Shaping a minibinder against a Sulfuricurvum methyltransferase

A lone histidine sits among the many aromatic and aliphatic side chains of this site on a class I SAM-dependent methyltransferase from Sulfuricurvum sp. The binder is a 63-residue protein of two helices joined by a loop. Every structure and binding effect described here is computed, not measured.

Target sequence: MNNEEQTIKENIKSTFDNVAKSYDRNQQFILSAKKMVDLIHSENDNLNILDLSTGTGHIAIELAKKFPKANIYGVDISEEMLNIARLKTKEHGINNITYLVQDVENLNFEDTKFDFITCGYGLFFYPNMEKVVSDISERLSDEGKFIFSTFTDQAFQPYSKIFLELLEQNYNIAPPKRIEKRQLTTQDEIETLCAHIEYDSLEIHDIEIVFPMEINEWWQLLNSTGYKGLLNQLESNYSQFEKEYIEHLQSISQDNCIDFNANSLISIVSKVDSSR

Starting binder: SERRERRRVEILSYLIDQFMLFMAILYRMGFIDPEEFQKFTKEYSKLAVEVVEEKLDKEEEEE

Predicted starting complex, target first:
């Protein structure tokens, strides 16, 4: 067992011991799922719906609540995620979702067509996005829709920017080199990707997802895994940095709470009816 | 038991959502690529299940 794996296990154990004290879960994925499903309308009772990279089932569960007669499939590469999704689905008393382990780049649904295909914050993770979008287009029924969410270019700001700038400017700790990848944070990027398929319409909805978070909760998030490597470089300066960063956040906060922001774009691609 | 399964779902959902938030932040800031995101998520999910099961087993033994 390497040191990284052991560190992760210790963080999980610590979180387990404190979960009752942290019942205010991050709700961004639940809120995002609800906002996406609110945009999905149909008078048809017998819908086929596919949720791509369903994870622990946030979108699939909201779809099942709205469309109790629909046939809903949730796919993910991770069996562990799907096992959690199955348990959540059972806890909600839902019985119209089938969870399958599949690679989104190699879906196996034979000739099944879907009235809605959804993807929450997953599309930009597929190595061949164009192939996935093309495959989705072929699996949509006539007038079917592909609905997906991505982050805006302002998501999680300014708090991450302030954190990185303070580390660099005051402690000479450079941020890691930024990896340039298509993140689908703008209308232009989304339009360019969707131009690989033929569609009747493309709607892009700017969705505000703001959630109050105590400054200490944000600090704990930064200390978990992702940014911990940068914080370790502080060594004896850790406490000084913590004080400076928290005081800065307090200067722009109300009642020691910051507005946590996961602002998103929800895109709806409507398929051209091939019989026309 | 039903109490154990409900507590398991609550804890794992919280852990996974918090981890996915961290990965989304790293991704948005350009610190990881999609392959790293998927790899870390798979590794984390396995470890989270293992640790949560161990902690829940210990709680049942103490009851």
């Amino acid at each position: 067992m390497n040191n990284e794996e052991q560190t992760i296990k210790e963080n999980i154990k610590s979180t387990f011991d404190n979960v009752a004290k942290s019942y205010d879960r991050n709700q961004q994925f639940i809120l995002s799922a609800k906002k996406m499903v609110d945009l999905i309308h149909s008078e048809n009772d017998n819908l086929n719906i596919l949720d791509l990279s369903t994870g622990t089932g946030h979108i699939a569960i909201e779809l099942a609540k709205k469309f109790p007669k629909a046939n809903i499939y949730g796919v993910d590469i991770s069996e562990e995620m799907l096992n959690i999704a199955r348990l959540k689905t059972k806890e909600h008393g839902i019985n119209n979702i089938t969870y399958l382990v599949q690679d989104v780049e190699n879906l196996n649904f034979e000739d099944t067509k879907f009235d809605f295909i959804t993807c929450g914050y997953g599309l930009f993770f597929y190595p061949n996005m164009e192939k996935v979008v093309s495959d989705i287009s072929e699996r949509l029924s006539d007038e079917g829709k592909f609905i997906f969410s991505t982050f805006t270019d302002q998501a999680f700001q300014p708090y991450s920017k302030i954190f990185l700038e303070l580390l660099e400017q005051n402690y000479n700790i450079a941020p890691p080199k930024r990896i340039e990848k298509r993140q689908l944070t703008t209308q232009d990027e989304i339009e360019t990707l969707c131009a690989h398929i033929e569609y009747d319409s493309l709607e892009i909805h700017d969705i505000e997802i703001v959630f109050p978070m105590e400054i200490n909760e944000w600090w704990q998030l930064l200390n978990s895994t992702g940014y911990k490597g940068l914080l370790n470089q502080l060594e004896s300066n850790y406490s000084q940095f913590e004080k400076e960063y928290i005081e800065h956040l307090q200067s722009i906060s109300q009642d020691n709470c910051i507005d946590f922001n996961a602002n998103s774009l929800i895109s709806i691609v409507s398929k051209v009816d091939s019989s026309r | 038991s039903e109490r154990r399964e409900r507590r398991r779902v609550e804890i794992l959902s919280y852990l996974i959502d918090q981890f996915m938030l961290f990965m989304a932040i790293l991704y948005r800031m350009g610190f990881i690529d999609p392959e790293e995101f998927q790899k870390f998520t798979k590794e984390y999910s396995k470890l989270a299940v293992e640790v949560v099961e161990e902690k829940l087993d210990k709680e049942e033994e103490e009851e």

Mutations are always in the binder, and each mutant is compared with the parent, the best design up to that point.

The first mutant is E10->L + L47->H. E10 has no stable partner, while L47, in the second helix, rests on target E5, I8 and K9. The prediction is essentially unchanged, and the parent stays. Histidine reaches the same residues, suggesting that this partly polar patch does not require leucine.

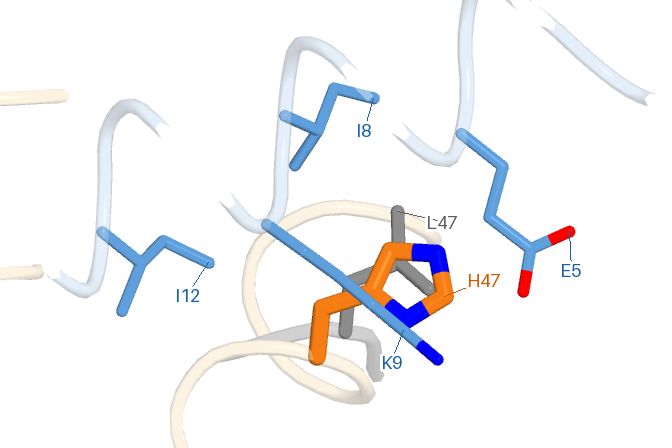
L47->H beside target E5, I8 and K9, with the old side chain gray, the new orange and target residues blue, as in all close-ups. The close-ups each come from a single predicted structure, whose polar contacts are dashed; some don't hold up in repeat predictions, and the text doesn't count them.

In Y27->W + I32->T, the tyrosine lies against target F124, F125 and Q183, and the loop isoleucine grazes target I179. Predicted binding is level. Tryptophan keeps both phenylalanines and a backbone hydrogen bond to Q183, so the larger ring seems to add little.

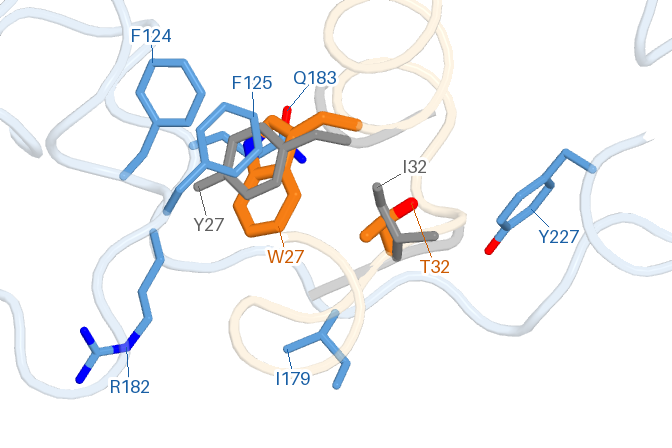
Y27->W + I32->T near target F124, F125, Q183 and I179.

D17->L + L47->E replaces an aspartate that touches target F29 and hydrogen-bonds to the histidine, H58, along with the leucine on target E5, I8 and K9. The result is a predicted loss. L17 meets target N26 and cannot form the hydrogen bond, while E47 retains only I8. Either could be responsible.

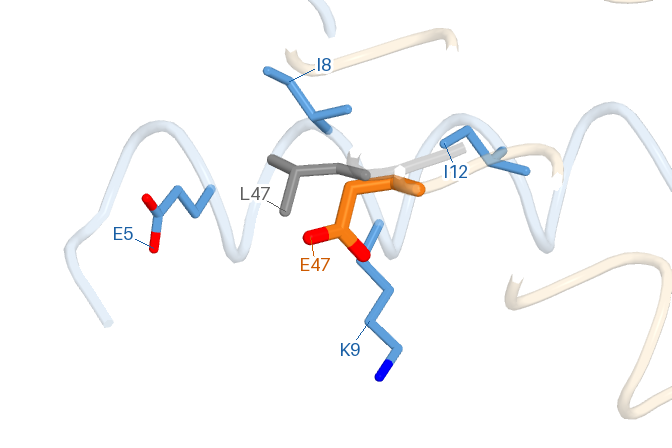
L47->E with target E5, I8 and K9.

D17->I + L21->A changes the same aspartate and a first-helix leucine seated on target F156 and F260. A large predicted loss follows. I17 touches target N26 and F29 without bonding to H58, and A21 reaches only F29, probably leaving an aromatic pocket underfilled.

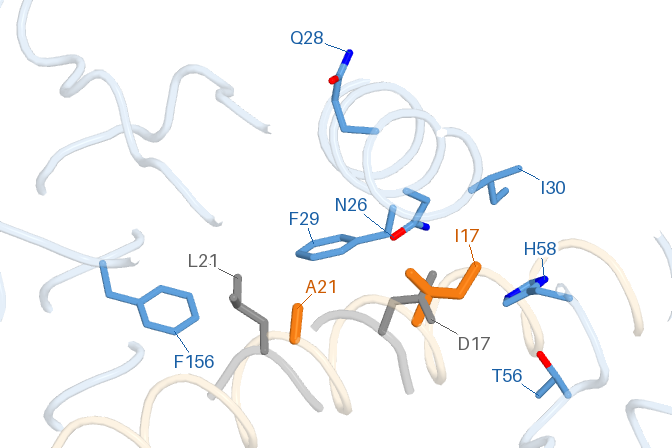
D17->I + L21->A among target N26, F29, H58 and F156.

R7->M + V9->Y alters the start of the first helix, where R7 brushes target F16 and V19, and V9 contacts target L87 and K88. This mutant shows a predicted loss. M7 finds no lasting partner and Y9 adds target E91; these contacts do not clearly explain the decline.

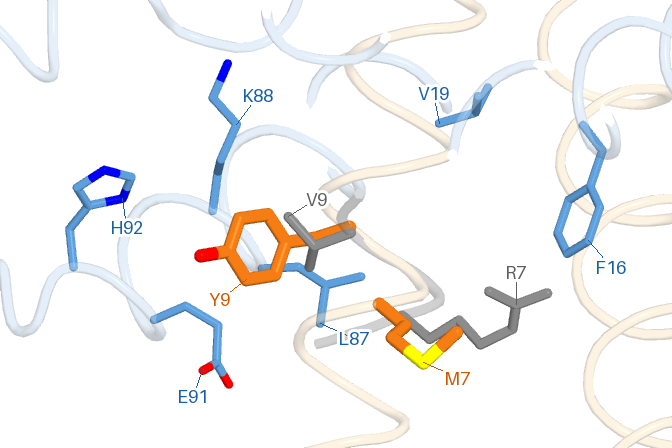
R7->M + V9->Y near target F16, V19, L87, K88 and E91.

L21->W + R28->K pairs the leucine on target F156 and F260 with an arginine that hydrogen-bonds to target Q183 and the backbone of T152 and D153. The predicted loss is large. W21 spreads onto target Q28, F29, F151 and A262 but leaves F260, and K28 drops the T152 bond. Tryptophan may be too bulky, or lysine may fail to reproduce arginine's branched hydrogen bonding.

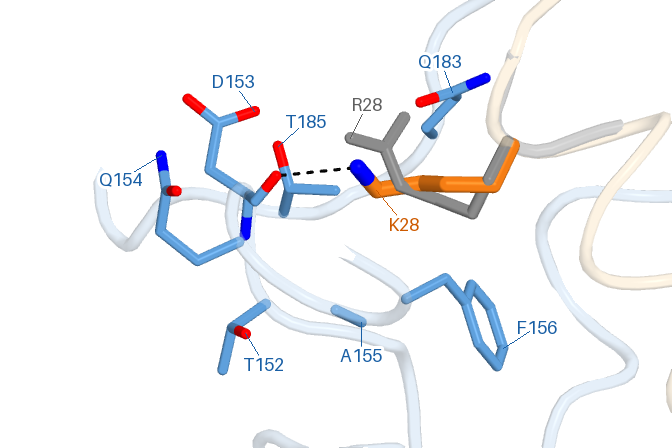
R28->K beside target T152, D153, F156 and Q183.

I16->F + M20->I changes neighboring turns of the first helix: I16 sits on target T56, M81 and I84, and M20 on target F29 and M81. The pair brings a predicted gain and becomes the parent. The new ring also reaches target E80, while I20 keeps methionine's partners. Fuller, more rigid packing around M81 is plausible, though neither mutation is isolated.

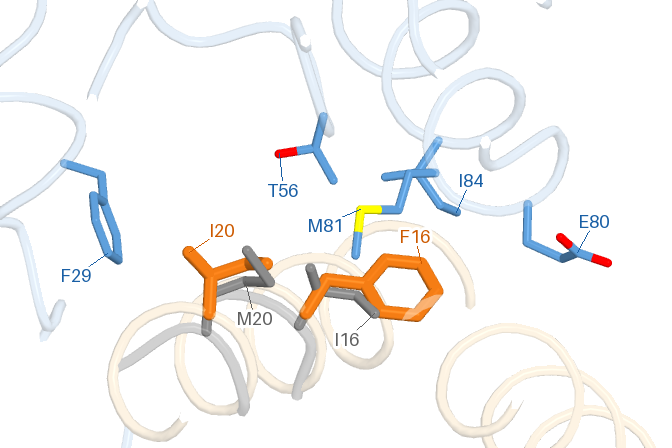
I16->F + M20->I against target F29, T56, E80, M81 and I84.

S13->I + A48->L enlarges two small residues, one just reaching target I84 and K88, the other target I12. It gives a large predicted loss. Both now press on those partners, but binder Y14, L15 and F16 each lose contact elsewhere, as though the bulk wedges the surfaces apart.

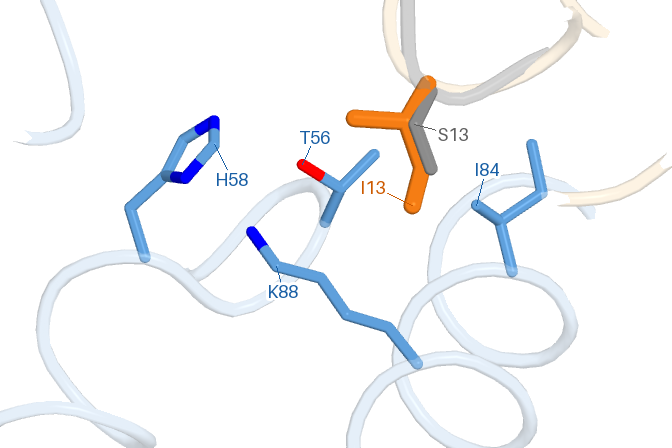
S13->I beside target I84 and K88.

In M23->D + K55->Q, the methionine skims target F125, and the lysine lies on target F16 and forms a salt bridge with target D17. The outcome is a predicted loss. Q55 keeps the packing without the bridge, and D23 puts a charge beside an aromatic ring; both are likely costs.

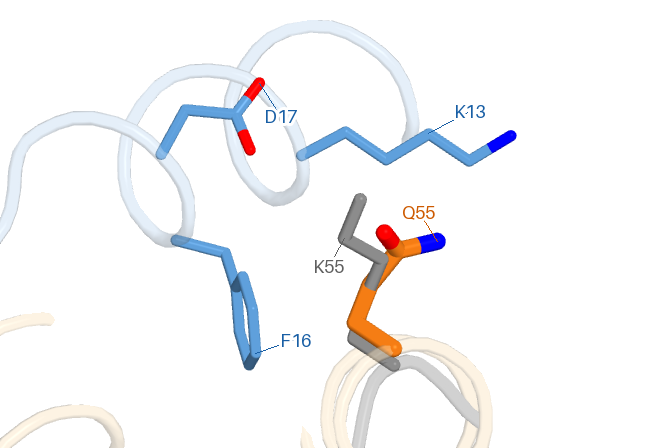
K55->Q near target F16 and D17.

I25->W + Y27->L acts late in the first helix. I25 contacts target F156, W218 and F260; Y27 contacts target F124, F125 and Q183, with hydrogen bonds to F124 and Q183. A predicted gain makes this the new parent. W25 leaves F260, adds target F163 and L222, and hydrogen-bonds to target S160. L27 keeps only its packing on the phenylalanines. Better filling of the hydrophobic pocket may contribute, but the credit belongs to the pair.

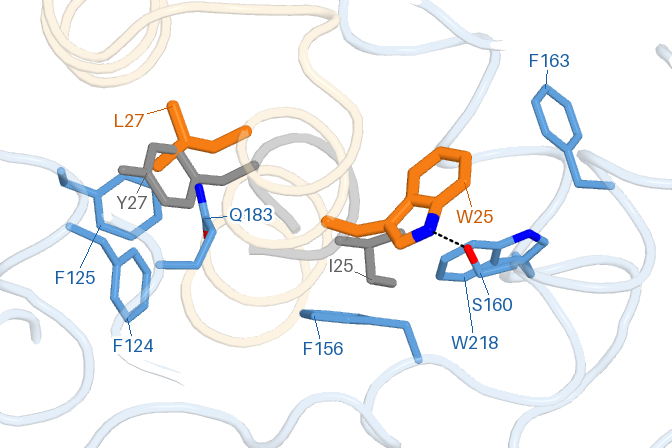
I25->W + Y27->L among target F124, F125, F156, S160, F163 and W218.

R28->T + K46->R exchanges the arginine, now bonded to the target T152 backbone and lying on F156 and Q183, and a lysine faintly touching target E80. A large loss is predicted. T28 scarcely reaches the target, and a new salt bridge from R46 to target E5 does not compensate. As with lysine at 28, the T152 bond disappears, pointing to arginine's reach and geometry.

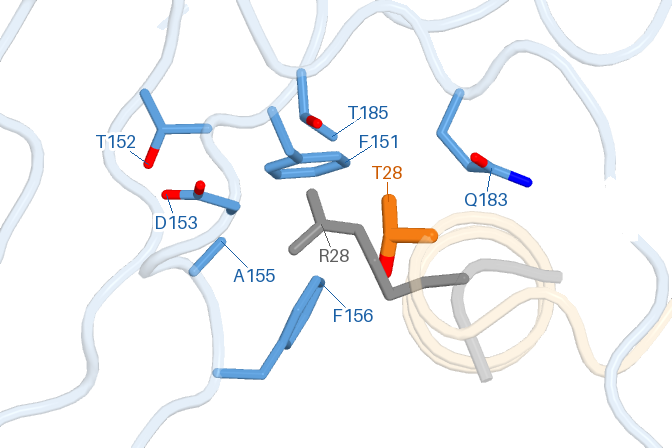
R28->T with target T152, F156 and Q183.

V9->L + L15->Y involves the valine on target L87 and K88 and a leucine on target T15. There is no clear predicted change, so the parent remains. L9 holds only K88, and Y15 shifts to target I12 and F16, apparently an even trade.

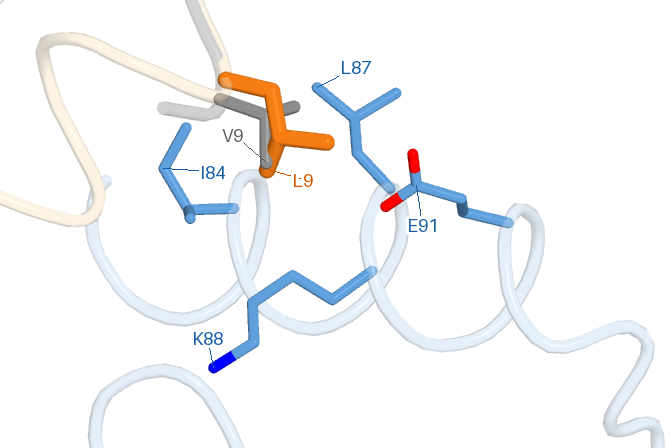
V9->L near target L87 and K88.

L12->F + D17->Q replaces a leucine on target I84 and the aspartate bonded to target H58. It comes out as a predicted loss. F12 stays on I84, while Q17 turns to the backbone of target N26, Q28 and F29. These new hydrogen bonds may be a poor substitute for the histidine, although the larger residue at 12 could also matter.

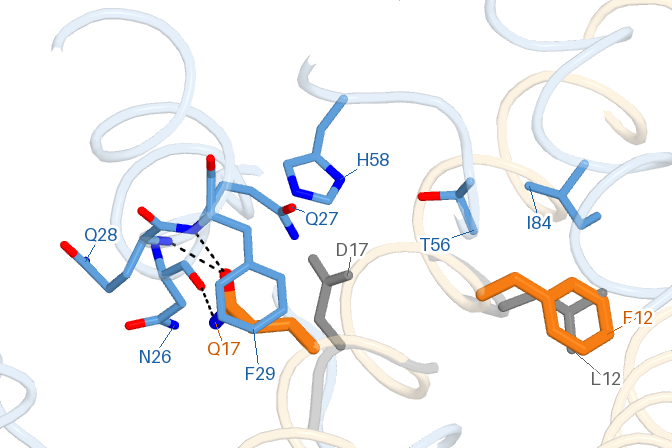
L12->F + D17->Q with target N26, Q28, F29, H58 and I84.

In A24->M + F37->A, the alanine faces target F124, F125 and F151, and the second-helix phenylalanine touches F125. The prediction holds steady. M24 trades F124 for target F29 and Y121, and A37 still meets F125. Both sizes may be tolerated, or their effects may cancel.

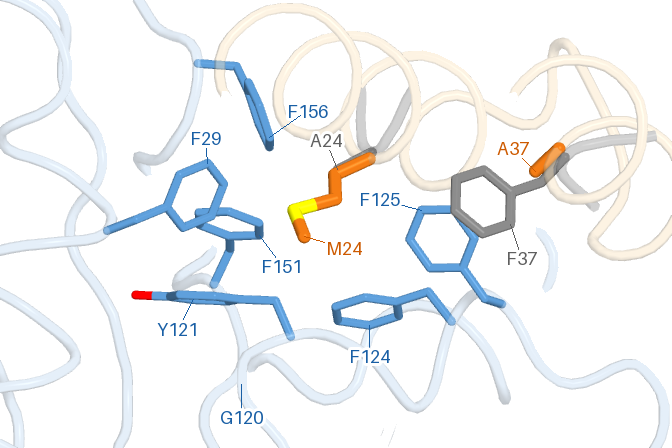
A24->M + F37->A around target F29, Y121, F125 and F151.

R8->Q + E50->I removes an arginine grazing target I84 and L87 and a glutamate salt-bridged to target K9. Predicted binding scarcely moves. Q8 only brushes L87 and I50 has no regular partner, suggesting that this bridge is dispensable.

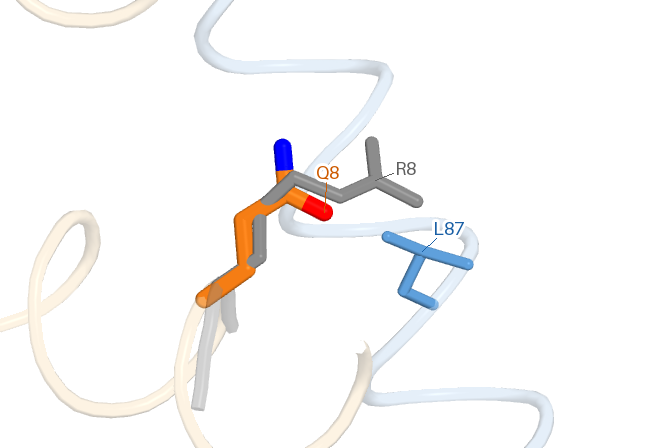
R8->Q beside target L87.

W25->M + F37->T changes the tryptophan that spans target F156, S160, F163, W218 and L222, and the phenylalanine on target F125. The mutant is predicted to match the parent, which is retained. M25 keeps F156, W218 and L222, while T37 hydrogen-bonds to the F125 backbone. Unless that bond offsets a loss, tryptophan and its bond to S160 appear unnecessary.

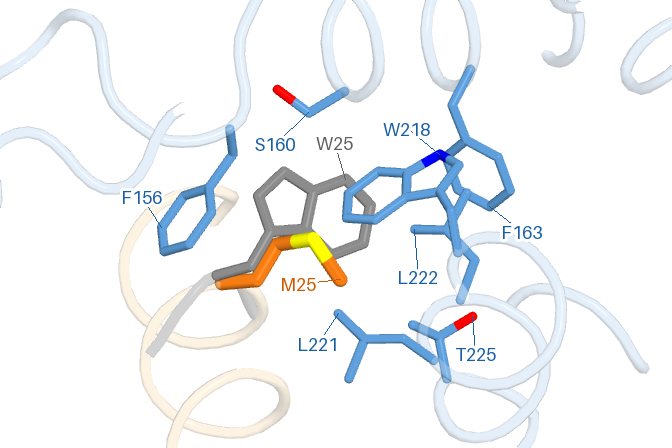
W25->M among target F156, S160, F163, W218 and L222.

The best design carries I16->F + M20->I + I25->W + Y27->L. It shows a large predicted gain over the start, with a confidently modelled interface.

Final binder: SERRERRRVEILSYLFDQFILFMAWLLRMGFIDPEEFQKFTKEYSKLAVEVVEEKLDKEEEEE

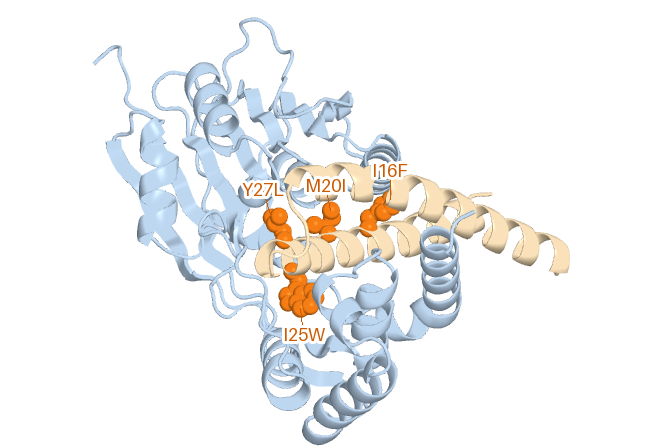
The final complex, target pale blue and binder pale orange, with side chains that differ from the start as orange spheres.

The predictions favor a hydrophobic first helix with well-placed polar anchors, though paired mutations make each assignment an inference. Binder positions 16 and 20 suit phenylalanine and isoleucine around target M81. Position 21 suits leucine against target F156 and F260, position 25 tryptophan or methionine near target W218 and L222, and position 27 a hydrophobic side chain on target F124 and F125.

The anchors are binder D17, bonded to target H58, and binder R28, bonded to the target T152 backbone; every mutant replacing either shows a predicted loss. Binder K55 may be worth keeping opposite target D17, whereas positions 8, 37 and 50 look permissive. The predictions discourage added bulk at 13 and 48 together, alanine or tryptophan at 21, and possibly a negative charge at 23 or 47.